# A nanobody against a bacterial SDR family oxidoreductase

A loop-borne tryptophan was the most distinctive residue of this site on a bacterial SDR family NAD(P)-dependent oxidoreductase. Nearby, a helix offered a largely nonpolar face.

Target sequence: MTQHTLTTLPRDERLTGRTAIVTGSTSGLGEATAHVLAASGAHVVVHGRDTSRAQRVAEQISANGGHSSVVTGDLASSPDAARAFASRATDVLGGHVDILVNNAGIFPVGPTDALPDDDVAALLATNIRMPHDLVGALAPAMAARGSGVVVNITSWMAHVGTPGVGLYPATKAALEHLTRAWAAEFGPRGSGSTPSRPVPR

Starting nanobody: EVQLVESGGGLVQPGGSLRLSCAASGYTDEPFATGWYRQAPGKGREFVAAIFIFNITEYADSVKGRFTISRDNSKNTVYLQMNSLRAEDTAVYYCAALLDILSDEFYWGQGTQVTVSS

Structure prediction before any mutation:
């Protein structure tokens, strides 16, 4: 199989000293994201379920003068798997994560009365629960440091869409809503507002 | 101000070809991603093809081998060459660009109609 041949990019260095995780970064949009962040100077965790594909991306990043680490896993297999991945990725990045890109996703299609139960479970686990679990594991520390960003791939460019049918579009809408909710929960607090008081009764 | 303008749509017979263009203005650096989506009457918008920085490309399964996405950075233009067109390719085709993944600068064009019929 022929791999992509990538053009060497000038490093722009705006992310020197920053760390990043890109889920599902062994192909497509995720791979491109990992390359951009590394070319900007970040230390990037490349993630996928297939070690050899993830290592290939890491080797390409290194050939372009970037810095990456591979952390593999099936993050949707359980909430504990997602949290363990977050912990391992944080450790290999030197104890902090500045950028989380929730890119991994799956796209089983089918009408509501025929989508297999395992596909329903996998779709919810991968497209909604896994980003939720990763944000829960990583965003509090970002907020405490006063720095960090979560990018959720909800306006996606490369994923196969199914035209308004089935559960997949609903998971995209859910993640779009969660993105706004997480921005409110973990973003700058108290911008022009007073502290809340408990309401009696 | 960033604008994306699609062109090249039209009426074509099955088996024919069209080339769509997406001309961008309001930025000069290579965008992180530019892609094509389509929407048939009464259906949701679906992904067709995308080109990313580093010439990484992706295609929907339904168009692989028939459609080719390409970029001419000197013209800030992305093309979709559509060959072996079928009736089911009839749709409004939209260009979309994501300028920088970290800044969430994402834009849509207004669309161009492609009609494949005898």
């Amino acid at each position: 199989m022929t791999q992509h041949t990538l053009t060497t990019l000038p490093r722009d260095e705006r992310l020197t000293g920053r760390t990043a995780i890109v889920t599902g970064s062994t192909s497509g949009l995720g791979e491109a994201t990992a390359h951009v962040l590394a070319a900007s100077g970040a230390h990037v965790v490349v993630h996928g379920r297939d070690t050899s594909r993830a290592q290939r991306v890491a080797e390409q990043i290194s050939a372009n003068g970037g810095h990456s680490s591979v952390v593999t896993g099936d993050l949707a297999s359980s909430p504990d798997a997602a949290r363990a991945f977050a912990s391992r990725a944080t450790d290999v990045l030197g104890g902090h994560v500045d950028i989380l890109v929730n890119n991994a996703g799956i796209f089983p299609v089918g009408p509501t009365d025929a989508l297999p139960d395992d596909d329903v479970a996998a779709l919810l686990a991968t497209n909604i629960r896994m980003p939720h679990d990763l944000v829960g594991a990583l965003a509090p520390a970002m907020a405490a440091r006063g720095s960090g960003v979560v990018v959720n791939i909800t306006s996606w460019m490369a994923h196969v869409g199914t035209p308004g049918v089935g559960l997949y579009p609903a998971t995209k809408a859910a993640l779009e809503h969660l993105t706004r909710a997480w921005a409110a929960e973990f973003g700058p607090r108290g911008s022009g507002s007073t502290p809340s008081r408990p309401v009696p009764r | 101000e960033v604008q994306l303008v699609e062109s090249g749509g039209g009426l074509v017979q099955p088996g024919g070809s069209l080339r769509l263009s997406c001309a961008a203005s309001g930025y000069t650096d290579e965008p992180f991603a530019t892609g094509w989506y389509r929407q048939a009457p009464g259906k949701g918008r679906e992904f067709v093809a995308a080109i990313f920085i580093f010439n990484i490309t992706e295609y929907a399964d339904s168009v692989k081998g028939r459609f080719t996405i390409s970029r001419d950075n000197s013209k800030n233009t992305v093309y979709l060459q559509m060959n072996s067109l079928r009736a089911e390719d009839t749709a409004v085709y939209y260009c979309a660009a994501l300028l920088d993944i970290l800044s969430d600068e994402f834009y849509w064009g207004q669309g161009t109609q492609v009609t494949v019929s005898s």

All structures and outcomes here were computed rather than measured, and real binding may differ. Numbering runs sequentially along each chain, not by an antibody scheme.

Initially, binder residues F32, F52, I53, F54, I56 and I101 covered the target's helix and its approach, from G28 to V36. The binder's Y37, F47 and A50 met the target loop bearing W156 and M157.

## I101A

In the binder's CDR3, I101 rested against target T33. The I101A mutant was predicted to bind far more avidly than the starting design and became the running best.

Alanine made no persistent contact, but the binder shifted: its L102 reached target V151 and its F106 reached V160, while its Y37 stopped packing against W156. Removing a β-branched side chain may have let CDR3 settle more comfortably.

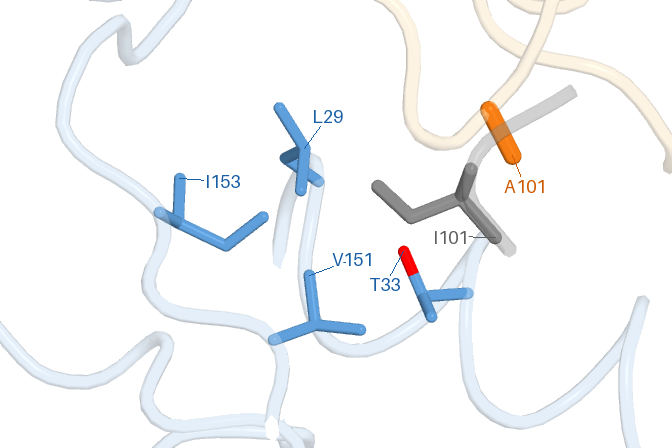
I101A is shown with the old side chain gray, the new one orange, and target L29, T33, V151 and I153 blue. In every panel, a dashed line is a polar contact in that particular model; only those that persist from model to model count as bonds in the text.

## E58P

E58, in CDR2, lay against target G28. With E58P, the predicted grip loosened greatly, and the edit was dropped.

No reliable bound arrangement emerged. Proline restricts the backbone and lacks an amide hydrogen, so it may have distorted this strand.

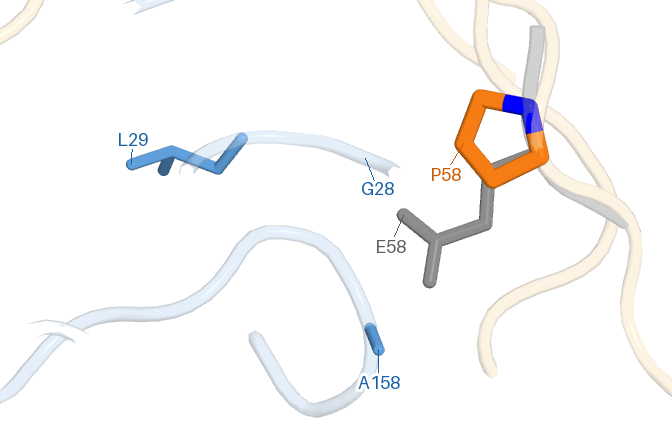
E58P is overlaid on the earlier pose, near target G28, L29 and A158.

## F52Y, L99V and F106L

Binder F52 touched target G28, L29, A32 and M157, binder F106 touched M157 and V160, and L99 had no regular partner. The triple mutant was expected to associate more readily than the running best, and all three edits were kept.

In a shifted pose, Y52 retained the old contacts and hydrogen-bonded to the backbone of target L29. Both Y52 and L106 reached target W156, while V99 stayed uninvolved. The added hydroxyl plausibly helped, although its contribution was not isolated.

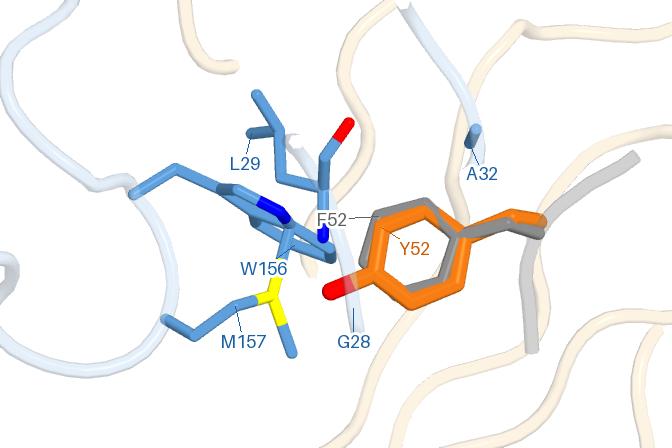
F52Y is shown among target G28, L29, A32, W156 and M157.

## L98F

L98, in CDR3, leaned on target W156. The computed verdict on L98F was sharply reduced binding, so leucine stayed.

The mutant could not be placed with confidence. A rigid phenyl ring may have fitted poorly beside the tryptophan in this particular design.

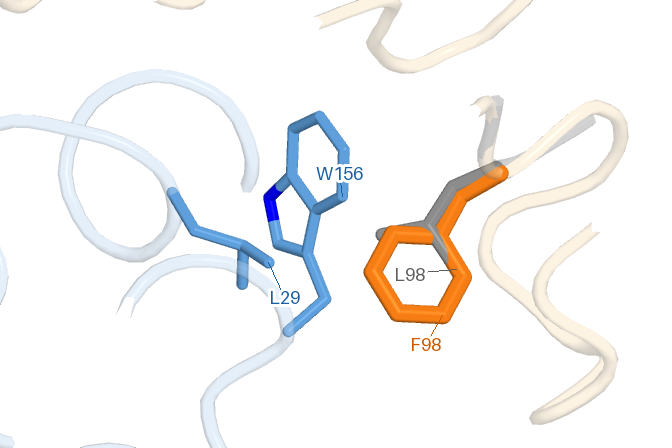
L98F is overlaid on the earlier pose, beside target L29 and W156.

## Y52F, A101L and L106F

Binder Y52 bridged the target's helix and loop, A101 touched target V36, and L106 met target W156 and V160. This mutant was predicted to bind far less avidly than the running best and was discarded.

L101 reached target T33 and I153, and F106 met W156 and H159. However, F52 lacked the hydrogen bond and loop contacts, and binder Y37, F47 and A50 lost interactions with target M157. A weaker hold on that loop probably outweighed the gains.

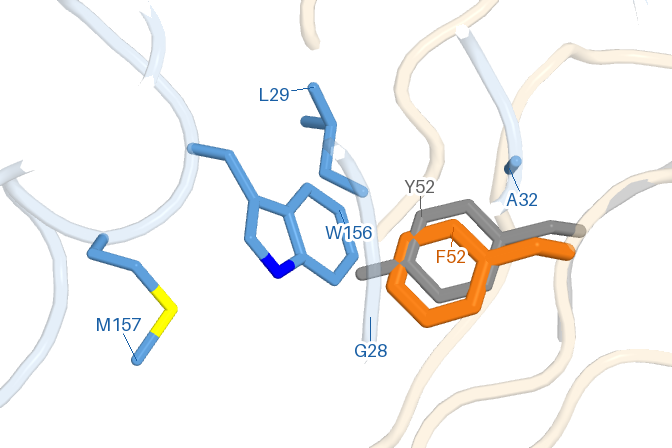
Y52F is shown with target G28, L29, A32, W156 and M157.

## A96W and L98F

Binder A96 grazed target W156, while L98 pressed against it. The modelled grip of the double mutant loosened greatly, and neither edit was kept.

No dependable pose was found. L98F had already been damaging alone, so the result showed only that A96W did not rescue it.

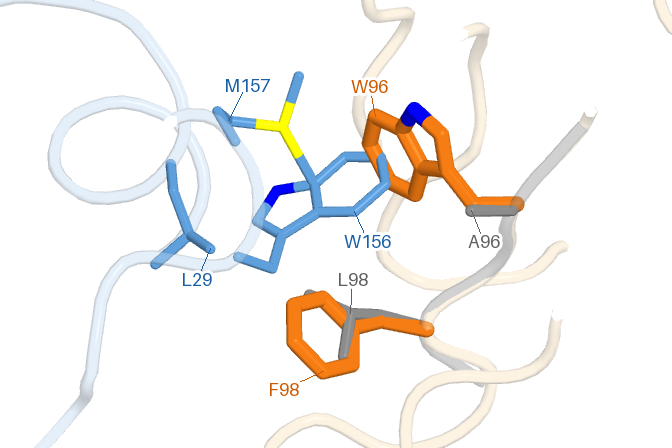
A96W and L98F are overlaid on the earlier pose, near target L29, W156 and M157.

## T34I and S103R

T34, in CDR1, brushed target W156, and S103, in CDR3, had no lasting contact. The mutant was expected to associate far less readily than the running best and was set aside.

Its placement was uncertain, and the sparse original contacts did not explain so large a loss.

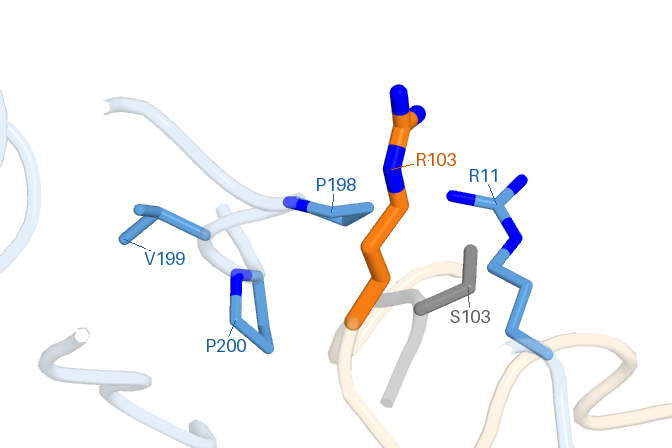
S103R is overlaid on the earlier pose, near target R11, P198, V199 and P200.

## Y52F and L98N

Binder Y52 and L98 both touched target W156, with Y52 also bonded to the backbone of target L29. The computed verdict was greatly reduced binding, and both edits were dropped.

No convincing complex formed. Losing the hydroxyl, placing a polar amide against the tryptophan, or both could have been responsible.

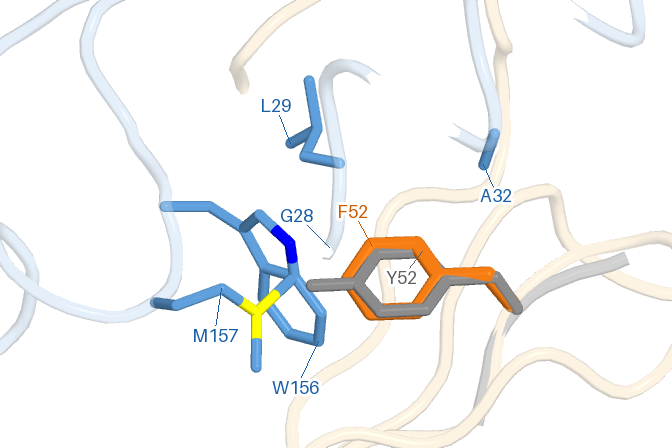
Y52F is overlaid on the earlier pose, beside target L29, A32 and W156.

## D104Q

D104, in CDR3, made only glancing contact with target T154. The D104Q mutant was predicted to bind far less avidly than the running best, so aspartate remained.

Glutamine hydrogen-bonded to target E176, but with the binder in a different pose. The short, charged aspartate may have supported the earlier arrangement, whose loss a new bond could not offset.

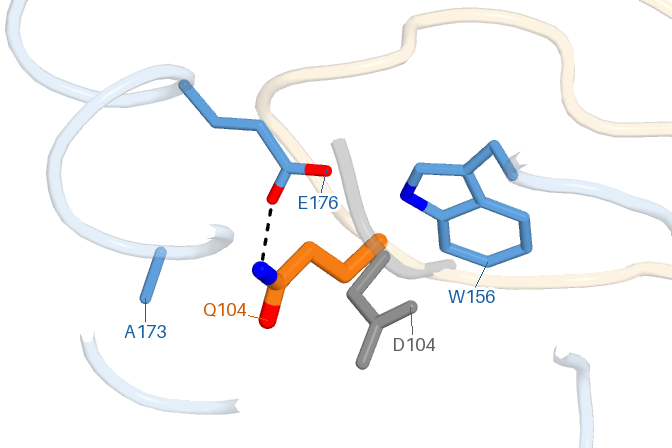
D104Q is shown near target W156, A173 and E176, with the old binder overlaid on the new pose.

## I53P and A101L

Binder I53 and A101 both touched target V36. The predicted grip of this mutant tightened greatly, making it the running best.

P53 retained that contact, while L101 settled against target L29 and T33. The pose shifted, trading packing on target M157 for hydrogen bonds from binder Y52 to W156 and between the backbones of binder F47 and target A158. Leucine may have suited the helix better than the original isoleucine, and proline may have stiffened CDR2. Neither earned sole credit, and A101L had earlier appeared in a losing combination.

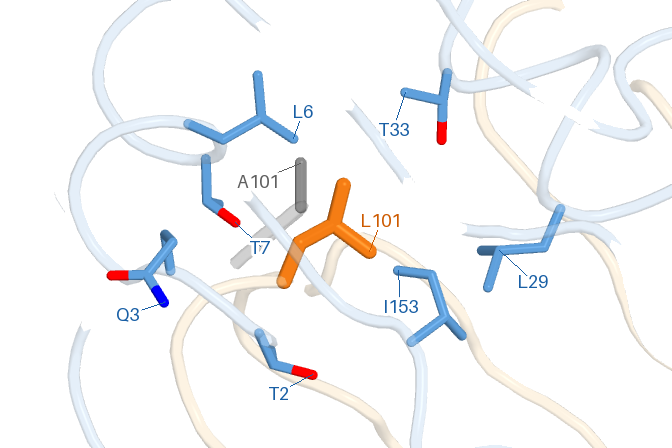
A101L is shown near target L29, T33 and I153, with the old binder overlaid on the new pose.

## Y52A, D100L and S103M

Binder Y52 touched target G28, L29, A32 and W156, whereas D100 and S103 lacked stable partners. The mutant was expected to associate far less readily than the running best and was discarded.

It had no trustworthy pose. Removal of the bridging ring was the likeliest cause, though the CDR3 edits may have contributed.

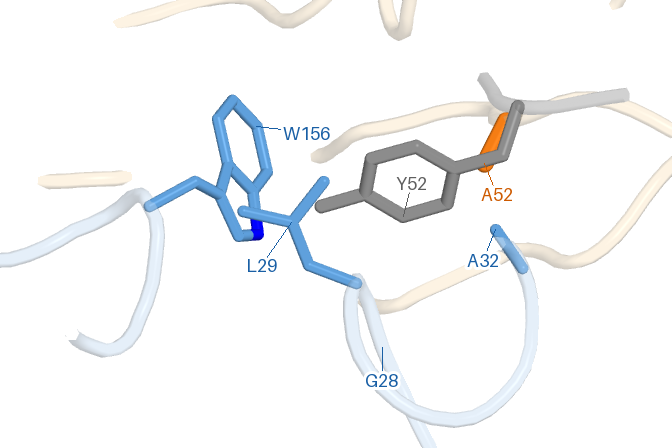
Y52A is shown with target G28, L29, A32 and W156.

## I56Y and L102H

Binder I56 lay across target E31, A32 and H35, and L102 skimmed target V151. The computed verdict was severely reduced binding, and neither edit survived.

The bound arrangement was unresolved. Tyrosine might have crowded the helix, or histidine might have been too polar for its surroundings.

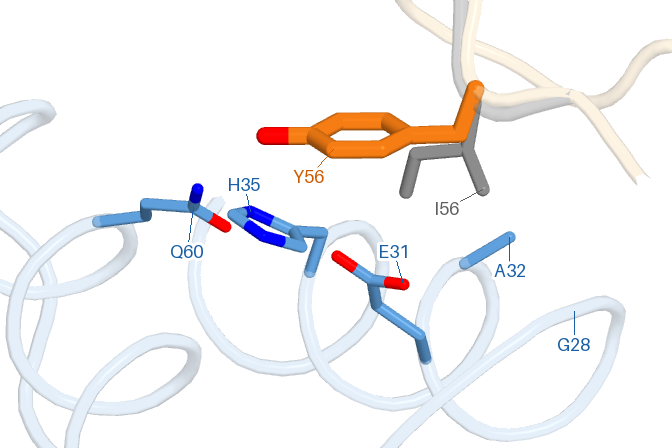
I56Y is overlaid on the earlier pose, beside target E31, A32 and H35.

## Y52K

Binder Y52 sat against the target helix and hydrogen-bonded to W156. The Y52K mutant was predicted to bind far less avidly than the running best, so tyrosine stayed.

No credible pose remained. This lone edit isolated the position's importance: a flexible, charged chain apparently could not replace an aromatic ring between largely nonpolar surfaces.

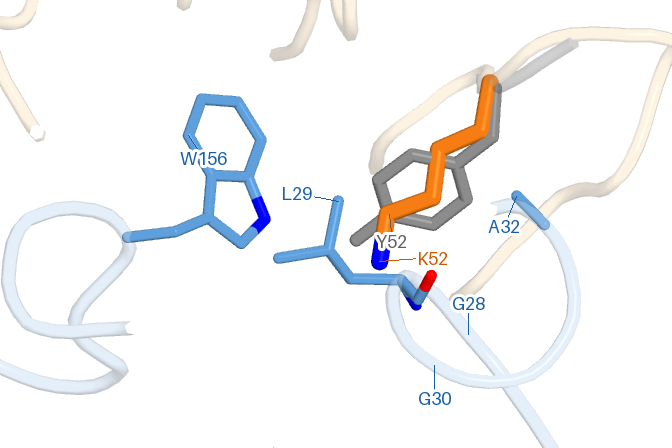
Y52K is overlaid on the earlier pose, among target G28, L29, A32 and W156.

## L98Y, D100G and E105W

Binder L98 touched target W156, E105 brushed target S155, and D100 had no consistent partner. The modelled grip neither tightened nor loosened appreciably, and the running best stood.

Y98 touched target L29 as well as W156, while G100 and W105 made no sustained contact. A ring could therefore fit at 98, unlike in L98F, perhaps owing to the hydroxyl, the accompanying edits or the intervening shift in pose.

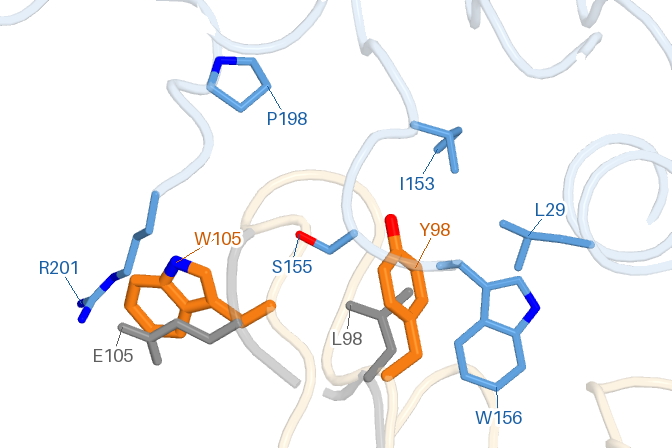
L98Y and E105W are shown near target L29, S155 and W156.

## F32Y and D104F

Binder F32 covered target L29, A32, T33 and V36, while D104 hydrogen-bonded to target T154 and touched S155. The mutant was expected to associate less readily than the running best and was not kept.

Y32 gained a hydrogen bond to target T33 but lost A32. F104 exchanged polar contacts for packing on target I153 and W156. Binder Y37 switched its backbone partner from M157 to W156, and F47 lost its bond to target A158. Disturbed hydrogen bonding along the loop may have explained the decline.

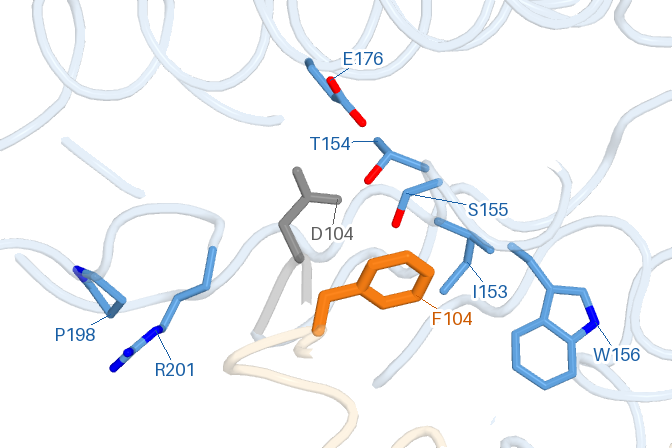
D104F is shown beside target I153, T154, S155 and W156.

## D100E, S103D and E105R

Of these CDR3 residues, only E105 reached the target, lightly, at S155. The computed verdict was essentially unchanged binding, and the edits were not adopted.

None of the new side chains found a steady partner, although binder L102 gained packing against target V151. Their charges probably mattered little because they lay outside the main interface.

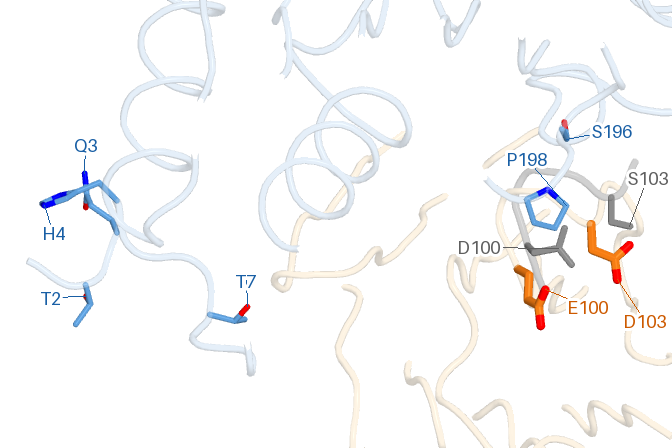
D100E and S103D are shown near target Q3, H4, T7 and P198.

## D100T

Binder D100 still had no regular contact. The D100T mutant was predicted to bind about as well as the running best, which was retained.

Threonine touched target T8, but this peripheral contact seemed to add little.

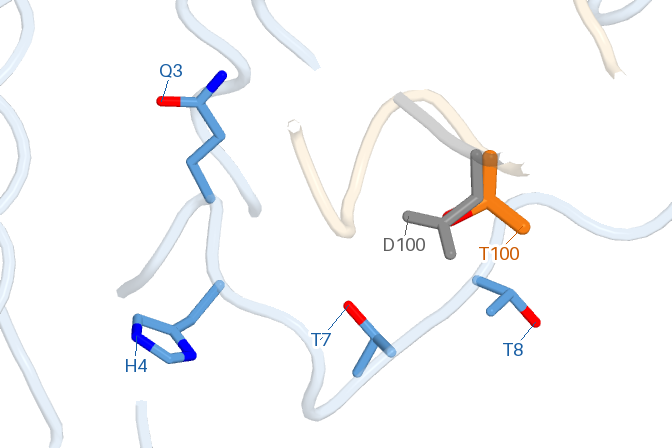
D100T is shown with target Q3, H4, T7 and T8.

## F32S

F32, in CDR1, spanned target L29, A32, T33 and V36. With F32S, the predicted grip loosened drastically, and phenylalanine stayed.

No well-defined complex emerged. Serine was presumably too small and polar to cover that face of the helix.

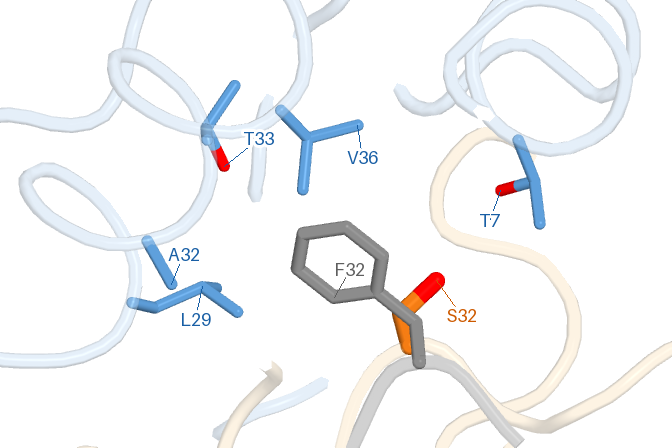
F32S is overlaid on the earlier pose, beside target L29, A32, T33 and V36.

## What the target wanted

The best design came from the I53P and A101L mutant. It differed from the start by F52Y, I53P, L99V, I101L and F106L, and was predicted to bind far better, with a confidently modelled interface.

Final sequence: EVQLVESGGGLVQPGGSLRLSCAASGYTDEPFATGWYRQAPGKGREFVAAIYPFNITEYADSVKGRFTISRDNSKNTVYLQMNSLRAEDTAVYYCAALVDLLSDELYWGQGTQVTVSS

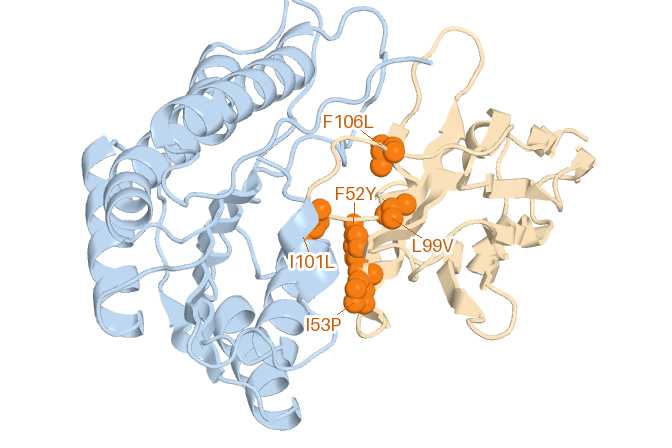
The whole complex is shown with the target pale blue, the binder pale orange and the changed side chains as orange spheres.

The predictions favored a binder that held helix and loop together. On the target helix, they favored an aromatic ring at binder position 32, supported by nonpolar P53, F54, I56 and L101. Tyrosine at 52 bridged to target W156, which binder L98 and L106 also flanked. Hydrogen bonds from binder D104, framework Y37 and the backbones of R45 and F47 secured the loop.

The predictions disfavored serine at binder position 32, lysine at 52, proline at 58, glutamine at 104 and, where tested, phenylalanine at 98. Positions 100 and 105 tolerated varied side chains. Extra contacts brought no predicted benefit when they were merely peripheral or came with a poorer hold on the tryptophan's loop.